# Side-chain swaps in a nanobody against an Acinetobacter ATP-binding protein

The target was an ATP-binding protein from Acinetobacter.

Target sequence: MIKKTLATVMMISALGFSSMTFAATLQQNMQALGKNYKAFNQTNNAAEANKALDNMRAAATDAKKVKLKGRGDASAPTSTQLYDQLIAQIDKTQALVKGGHLDHAKMEGKKIAEIRDQGHKIYQ

Starting nanobody, numbered sequentially along the chain: QVQLVESGGGLVQPGGSLRLSCAASGFTISDSFMTWVRQAPGKGPEWIAVIFYSNVLHRTDSTKGRFTISRDNAKNTLYLQMTSLKPEDTALYYCAKLVYSGPKFSIDYRGPGTQVTVSS

Modelled complex:
Amino acid sequence: MIKKTLATVMMISALGFSSMTFAATLQQNMQALGKNYKAFNQTNNAAEANKALDNMRAAATDAKKVKLKGRGDASAPTSTQLYDQLIAQIDKTQALVKGGHLDHAKMEGKKIAEIRDQGHKIYQ
Amino acid sequence: QVQLVESGGGLVQPGGSLRLSCAASGFTISDSFMTWVRQAPGKGPEWIAVIFYSNVLHRTDSTKGRFTISRDNAKNTLYLQMTSLKPEDTALYYCAKLVYSGPKFSIDYRGPGTQVTVSS
């Protein structure tokens, strides 16, 4: 993990600004997820909706790598389980967009926010 | 047309302060992930800080406690307040708009940069 980070920094330095990238932190992934959730709900374009869902899925998948400490409630889902639920809900929503059902997708997509809010209550 | 124009650089003595400004046009900074990046001579670029809305999402360890990223949405302008400047802060400072292509950020647009030189 440390070796990957050092290799990434060296590659970015060798390529200069035009190819510069950085991996999102947990907080940055959650902010990007929120921005793309808002974009998903605001658009009436299926391609834009699909792109927003792709970004949300990528943010959730990367955020899942950081296991969060619970509040001692053994009956509560783990952070890994919550991210898996979030990703599954994103995938269900995206299938509706790809099937041409954008209005239905927006209704189904409200469950994405419910899972996020559940996670905030447990792990924040 | 998207443009970012940095200003406020210059020559300053060690321990001094500067405020860099970045005027944005062609997009709204309040809806964007914005950053300051610096490149010192002979070194690779360094991410200084990232801001989205009013949230500072990243601060590099080398400038933590001395540099503050902020913005003025009414002026569509990003700022970097620099204090306790050191010779190692000598660099070309760039303002940039980021794009998320998950799970990575990359530079979407940047300005030409403003030079900061910290020397006696």

Every structure here, and every gain, loss or tie in binding, was computed rather than measured.

## Trial 1: F52->Y

F52->Y in the binder was expected to raise affinity for the target. The phenylalanine, in CDR2, lay against Q31 and K35 on a target helix, and tyrosine kept both contacts. Farther off, binder I107 picked up target F17. A hydroxyl may suit such polar neighbors, but it made no new hydrogen bond to the target, so the contacts left the gain largely unexplained. This variant became the current lead.

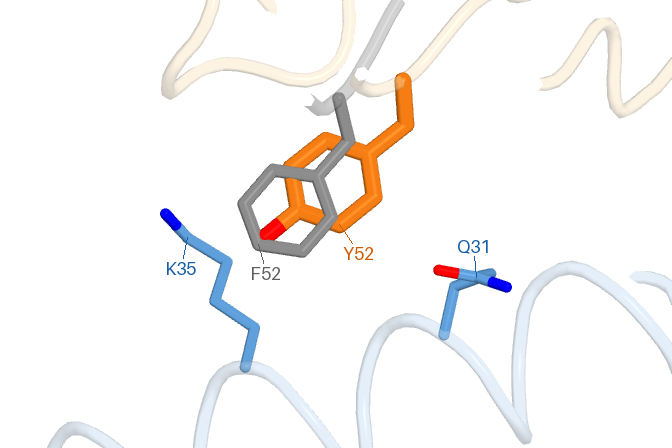
F52->Y beside target Q31 and K35, with the old side chain in gray, the new one in orange and target residues in blue. Only one of the repeated predictions is pictured each time, with dashes for its possible hydrogen bonds; the text goes by what most predictions agree on, which may be fewer bonds.

## Trial 2: V50->H

With V50->H, predicted binding improved. Valine at this CDR2 position only grazed target Q28, whereas histidine reached F22 in a target loop. Binder W47 also gained contact with target T21, while binder L57 let go of target Q27. The larger side chain plausibly helped enclose the F22 ring, and the swap was carried forward.

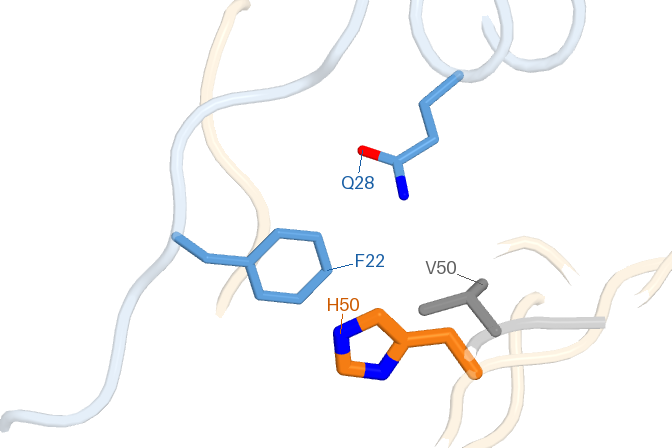
V50->H with target F22 and Q28.

## Trial 3: L57->D

With L57->D, the binder appeared in the model to bind the target much more tightly. Leucine, also in CDR2, had rested against target Q28, and aspartate formed a hydrogen bond with it. Nearby, the binder's N55 gained a hydrogen bond to target Q31.

Glutamine amides offer hydrogen bonds that a carboxylate can accept and leucine cannot, so the chemistry was probably better matched. The current lead now carried Y52, H50 and D57.

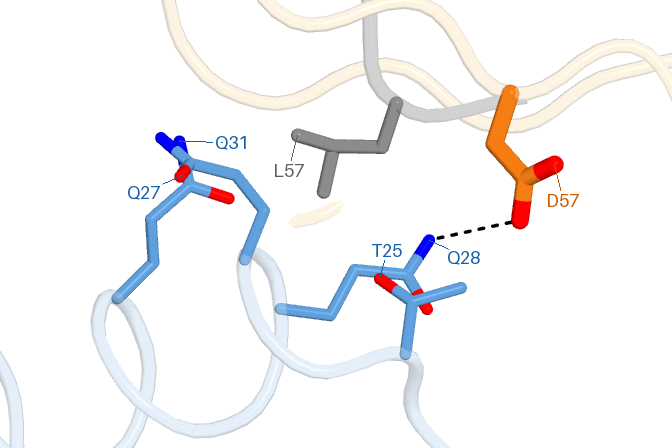
L57->D among target T25, Q27, Q28 and Q31.

## Trial 4: F33->L

F33->L, in the binder's CDR1, was expected to lower affinity sharply. Phenylalanine had covered Q31, A32 and K35 on the target helix. Leucine gave up all three and touched target F22 instead. Two hydrogen bonds went as well, from binder D57 to target Q28 and from the backbone of binder Y100 to target N55. Being hydrophobic was apparently not enough without the broad, flat ring, and F33 stayed.

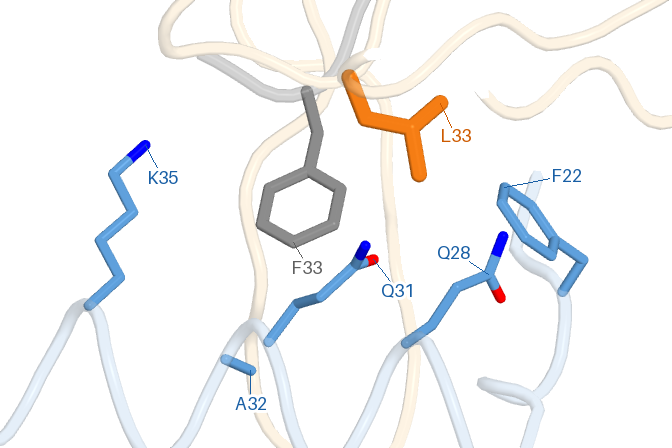
F33->L with target F22, Q28, Q31, A32 and K35.

## Trial 5: G102->V

With G102->V, modelled binding weakened greatly. This CDR3 glycine had used its backbone to hydrogen-bond with target N55. Valine traded that bond for contact with target A58 and A59. Elsewhere, binder F33 lost target A32 and K35, and the binder's N55 switched its hydrogen bond from target Q31 to Q27.

Glycine lets a loop approach closely, so a branched side chain may have nudged the binder out of position. The swap was dropped.

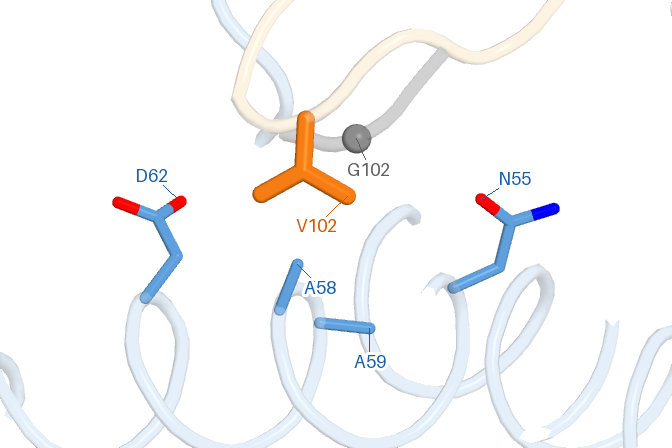
G102->V near target N55, A58, A59 and D62.

## Trial 6: S101->A

With S101->A, the binder was predicted to bind about as tightly as the current lead. Serine and alanine at this CDR3 position both merely brushed target N55, which suggested that the hydroxyl contributed little. The current lead kept its serine.

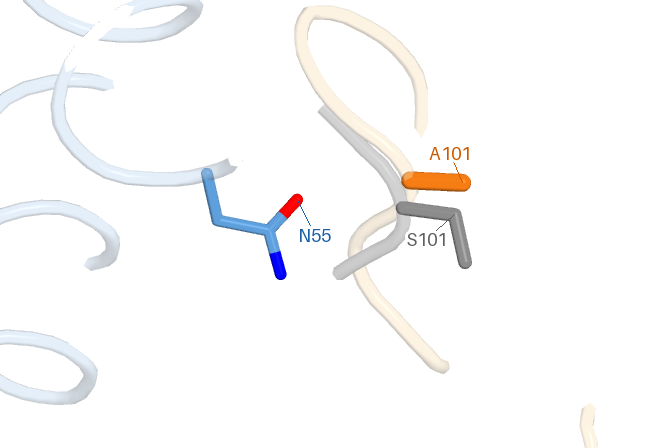
S101->A beside target N55.

## Trial 7: H50->P

H50->P in the binder was expected to lower affinity. Histidine had leaned on target F22, while proline found no stable partner. Binder W47 lost target M20 and T21, and binder Y52 lost target Q31. New contacts, including binder V37 with target F22, did not compensate. Proline restricts the backbone and lacks an amide hydrogen, so it may have disturbed its neighbors too. H50 was retained.

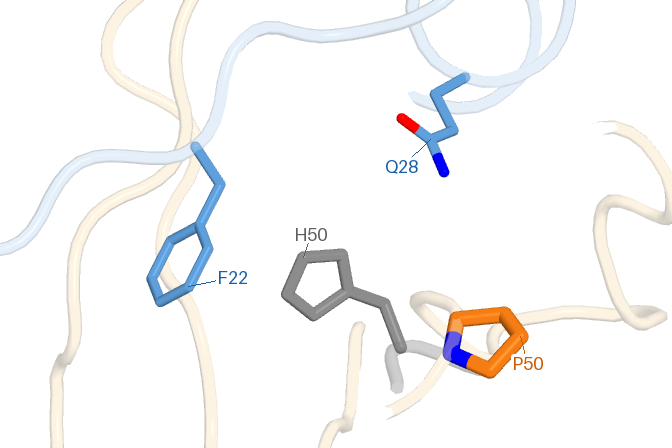
H50->P with target F22 and Q28.

## Trial 8: I107->R

With I107->R, predicted binding fell steeply. Isoleucine in CDR3 had nestled against target F17 and M20, both hydrophobic. The arginine variant could not be placed reliably on the target, so its contacts were unknown. A likely explanation was the cost of burying a charge in a greasy patch. The swap was set aside.

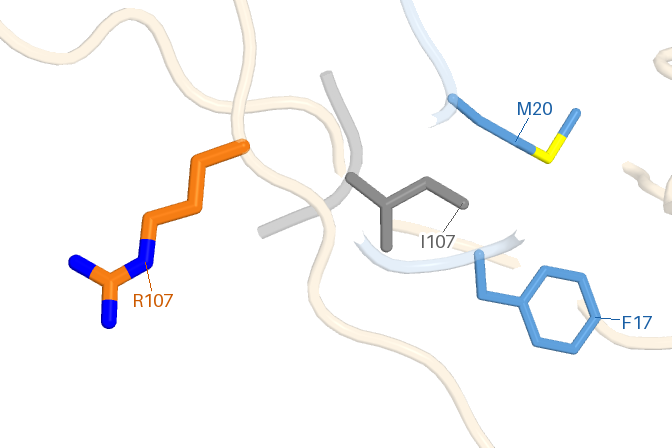
I107->R, with the variant laid onto the earlier design's pose, beside target F17 and M20.

## Trial 9: I107->W

With I107->W, the modelled binder appeared to hold the target less tightly. Despite its size, tryptophan only skimmed target A14 and M20, giving up isoleucine's fit against F17 and M20. A new hydrogen bond from binder N55 to target Q27 did not make up the difference. Shape seemed to matter here along with hydrophobicity, and I107 stayed.

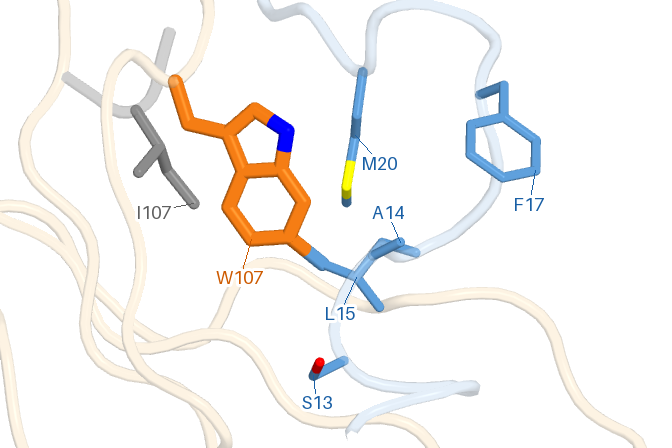
I107->W among target S13, A14, L15, F17 and M20.

## Trial 10: F105->H

F105->H, in the binder's CDR3, was expected to lower affinity by a wide margin. Locally, little looked amiss. Histidine kept the backbone-to-backbone hydrogen bond with target F22, still touched F22 and A24, and replaced packing against target Q28 with a hydrogen bond.

Binder F33, however, left target Q31, A32 and K35 for F22 and Q28. That rearrangement may have cost more than the new bond returned. The current lead kept F105.

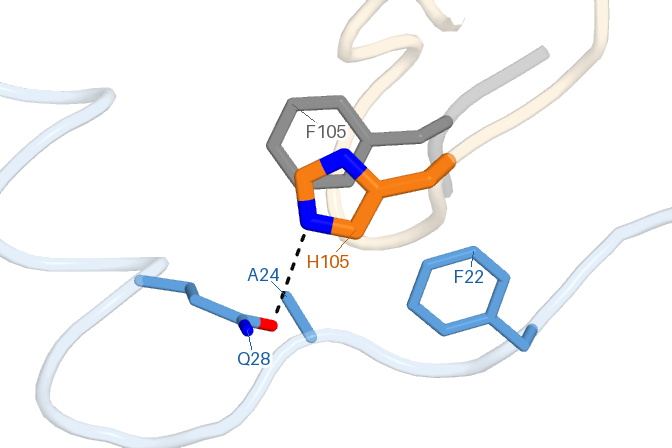
F105->H with target F22, A24 and Q28.

## Trial 11: S101->Y

With S101->Y, computed binding held steady. Serine had hardly reached target N55, and even the much larger tyrosine made only glancing contact with target K51 and N55. Taken with the alanine result, this pointed to a tolerant position at the edge of the interface. The current lead was unchanged.

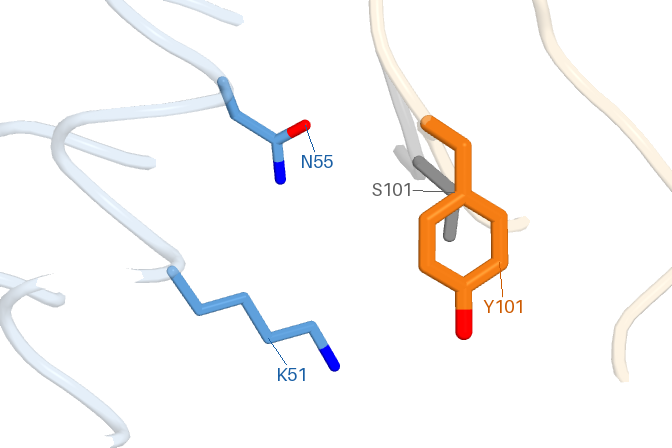
S101->Y near target K51 and N55.

## Trial 12: H50->T

With H50->T, the binder appeared, by prediction, to bind about as tightly as before. Threonine preserved the contact with target F22 and added a hydrogen bond to target Q28. Binder W47 also gained one to the backbone of target T21, yet the additions brought no clear benefit.

Histidine and threonine both engaged F22, while valine and proline did not, so that contact may have mattered more than size. H50 remained in the current lead.

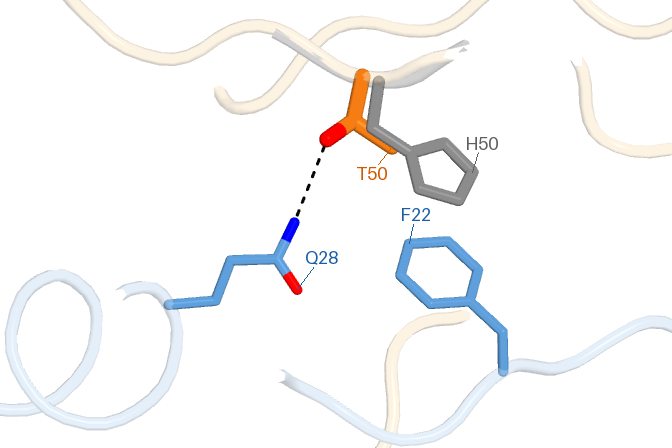
H50->T beside target F22 and Q28.

## Trial 13: S106->N

S106->N in the binder was expected to leave affinity intact. Either residue at this CDR3 position only grazed target M20 and T21. Elsewhere, binder Q39 gained contact with target F17, and the backbone of binder Y100 lost its hydrogen bond to target N55. The side chain at 106 seemed to carry little load, and the swap was not adopted.

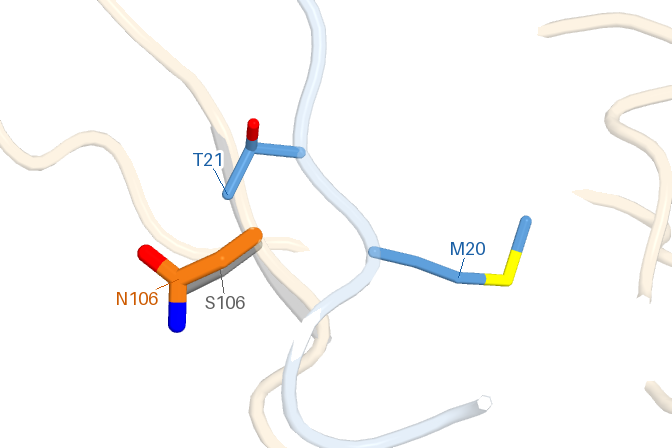
S106->N near target M20 and T21.

## Trial 14: N55->Y

With N55->Y in the binder's CDR2, predicted binding stayed level. Asparagine had touched target Q27 and hydrogen-bonded to Q31. Tyrosine bonded to target T25 instead and spread across Q27, Q28 and Q31. The two arrangements were apparently worth about the same, despite the wider footprint of the ring. The current lead kept asparagine.

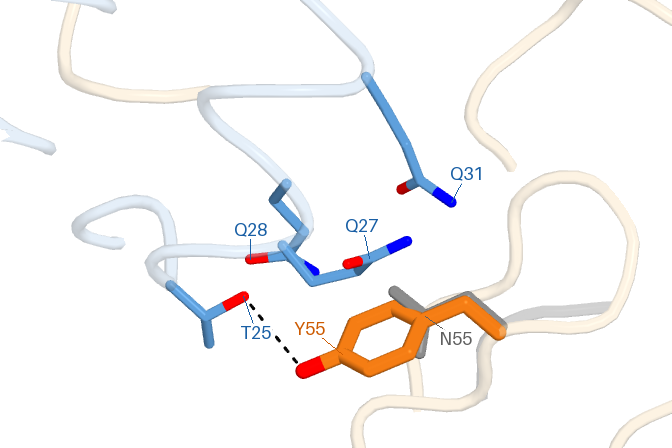
Binder N55->Y among target T25, Q27, Q28 and Q31.

## Trial 15: Y52->Q

With Y52->Q, the binder appeared in the model to bind far less tightly. Glutamine touched target Q31, just as tyrosine had, but its neighbors changed. Binder F33 lost target A32 and K35 while picking up Q28, and binder N55 lost its hydrogen bond to target Q31. An aromatic ring at 52, whether phenylalanine or tyrosine, may have braced F33 against the helix. Y52 stayed.

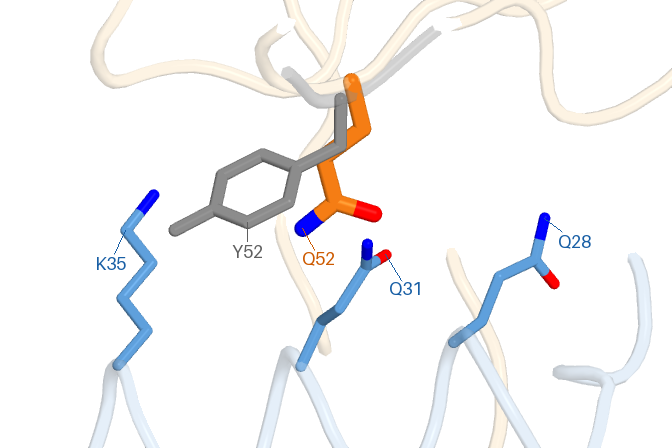
Y52->Q with target Q28, Q31 and K35.

## Trial 16: F105->W

F105->W in the binder was expected to cut affinity severely. Tryptophan kept the backbone hydrogen bond with target F22 and the packing against F22, A24 and Q28, and even added a hydrogen bond to Q28.

Yet binder F33 again abandoned target Q31, A32 and K35 for F22 and Q28. A smaller ring and a larger one had produced the same shift, which suggested that phenylalanine fitted in a way that left F33 in place. The swap was dropped.

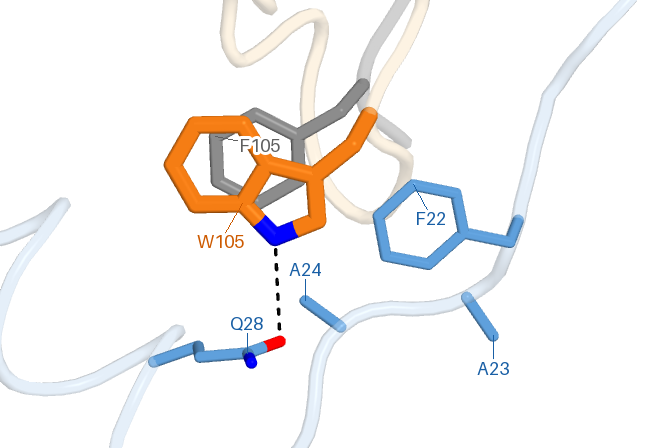
F105->W with target F22, A23, A24 and Q28.

## Trial 17: F33->R

With F33->R, predicted binding weakened. Arginine made a hydrogen bond to target Q31 in place of the ring's packing across Q31, A32 and K35. Meanwhile, binder N55, D57 and Y100 lost their hydrogen bonds to target Q31, Q28 and N55, respectively. Like leucine, arginine seemed unable to stand in for a flat aromatic face, and F33 was kept.

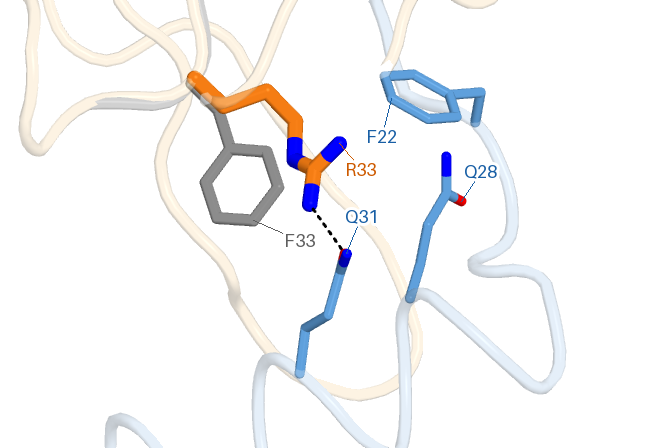
F33->R, with the old binder laid onto the new pose, beside target F22, Q28 and Q31.

## The design with F52->Y, V50->H and L57->D

The best design overall was the one reached in trial 3. It was predicted to bind far better than the starting nanobody, and its interface was modelled with confidence.

Final sequence: QVQLVESGGGLVQPGGSLRLSCAASGFTISDSFMTWVRQAPGKGPEWIAHIYYSNVDHRTDSTKGRFTISRDNAKNTLYLQMTSLKPEDTALYYCAKLVYSGPKFSIDYRGPGTQVTVSS

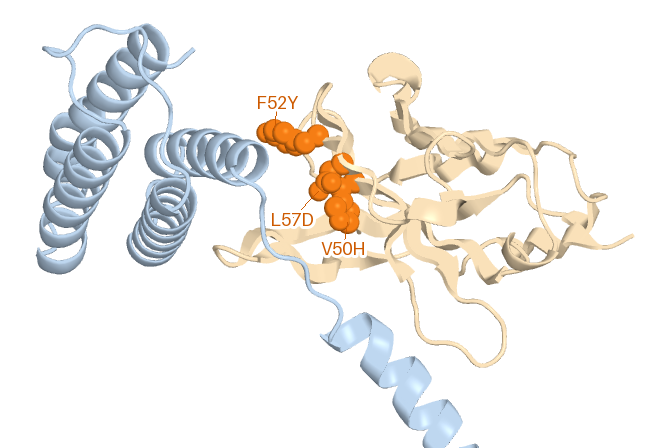
The whole final complex, with the target in pale blue, the binder in pale orange and the side chains that differ from the start as orange spheres.

## What this target wants from a binder

Along the target helix from Q27 to K35, the predictions favored aromatic rings beside polar partners. That meant phenylalanine at binder position 33, tyrosine ahead of phenylalanine at 52, and aspartate at 57 to hydrogen-bond with target Q28. Binder position 55 accepted either asparagine or tyrosine.

Around target F17, M20 and F22, they favored a close, mostly hydrophobic fit: isoleucine at binder 107, phenylalanine at 105, and histidine or threonine at 50 to reach F22. Glycine was preferred at 102, where the binder's backbone met target N55. Binder Y100, P103 and framework residues such as P45 and W47 also lined the modelled interface, though no swap tested them. Positions 101 and 106 tolerated the swaps tried but offered no gain.

The predictions argued against charge or extra bulk at 107, proline at 50, valine at 102, histidine or tryptophan at 105, and loss of the ring at 33 or 52. Above all, they favored keeping binder F33 spread across the target helix, since every variant seen to lose that packing was predicted to bind more weakly, even when it gained a hydrogen bond.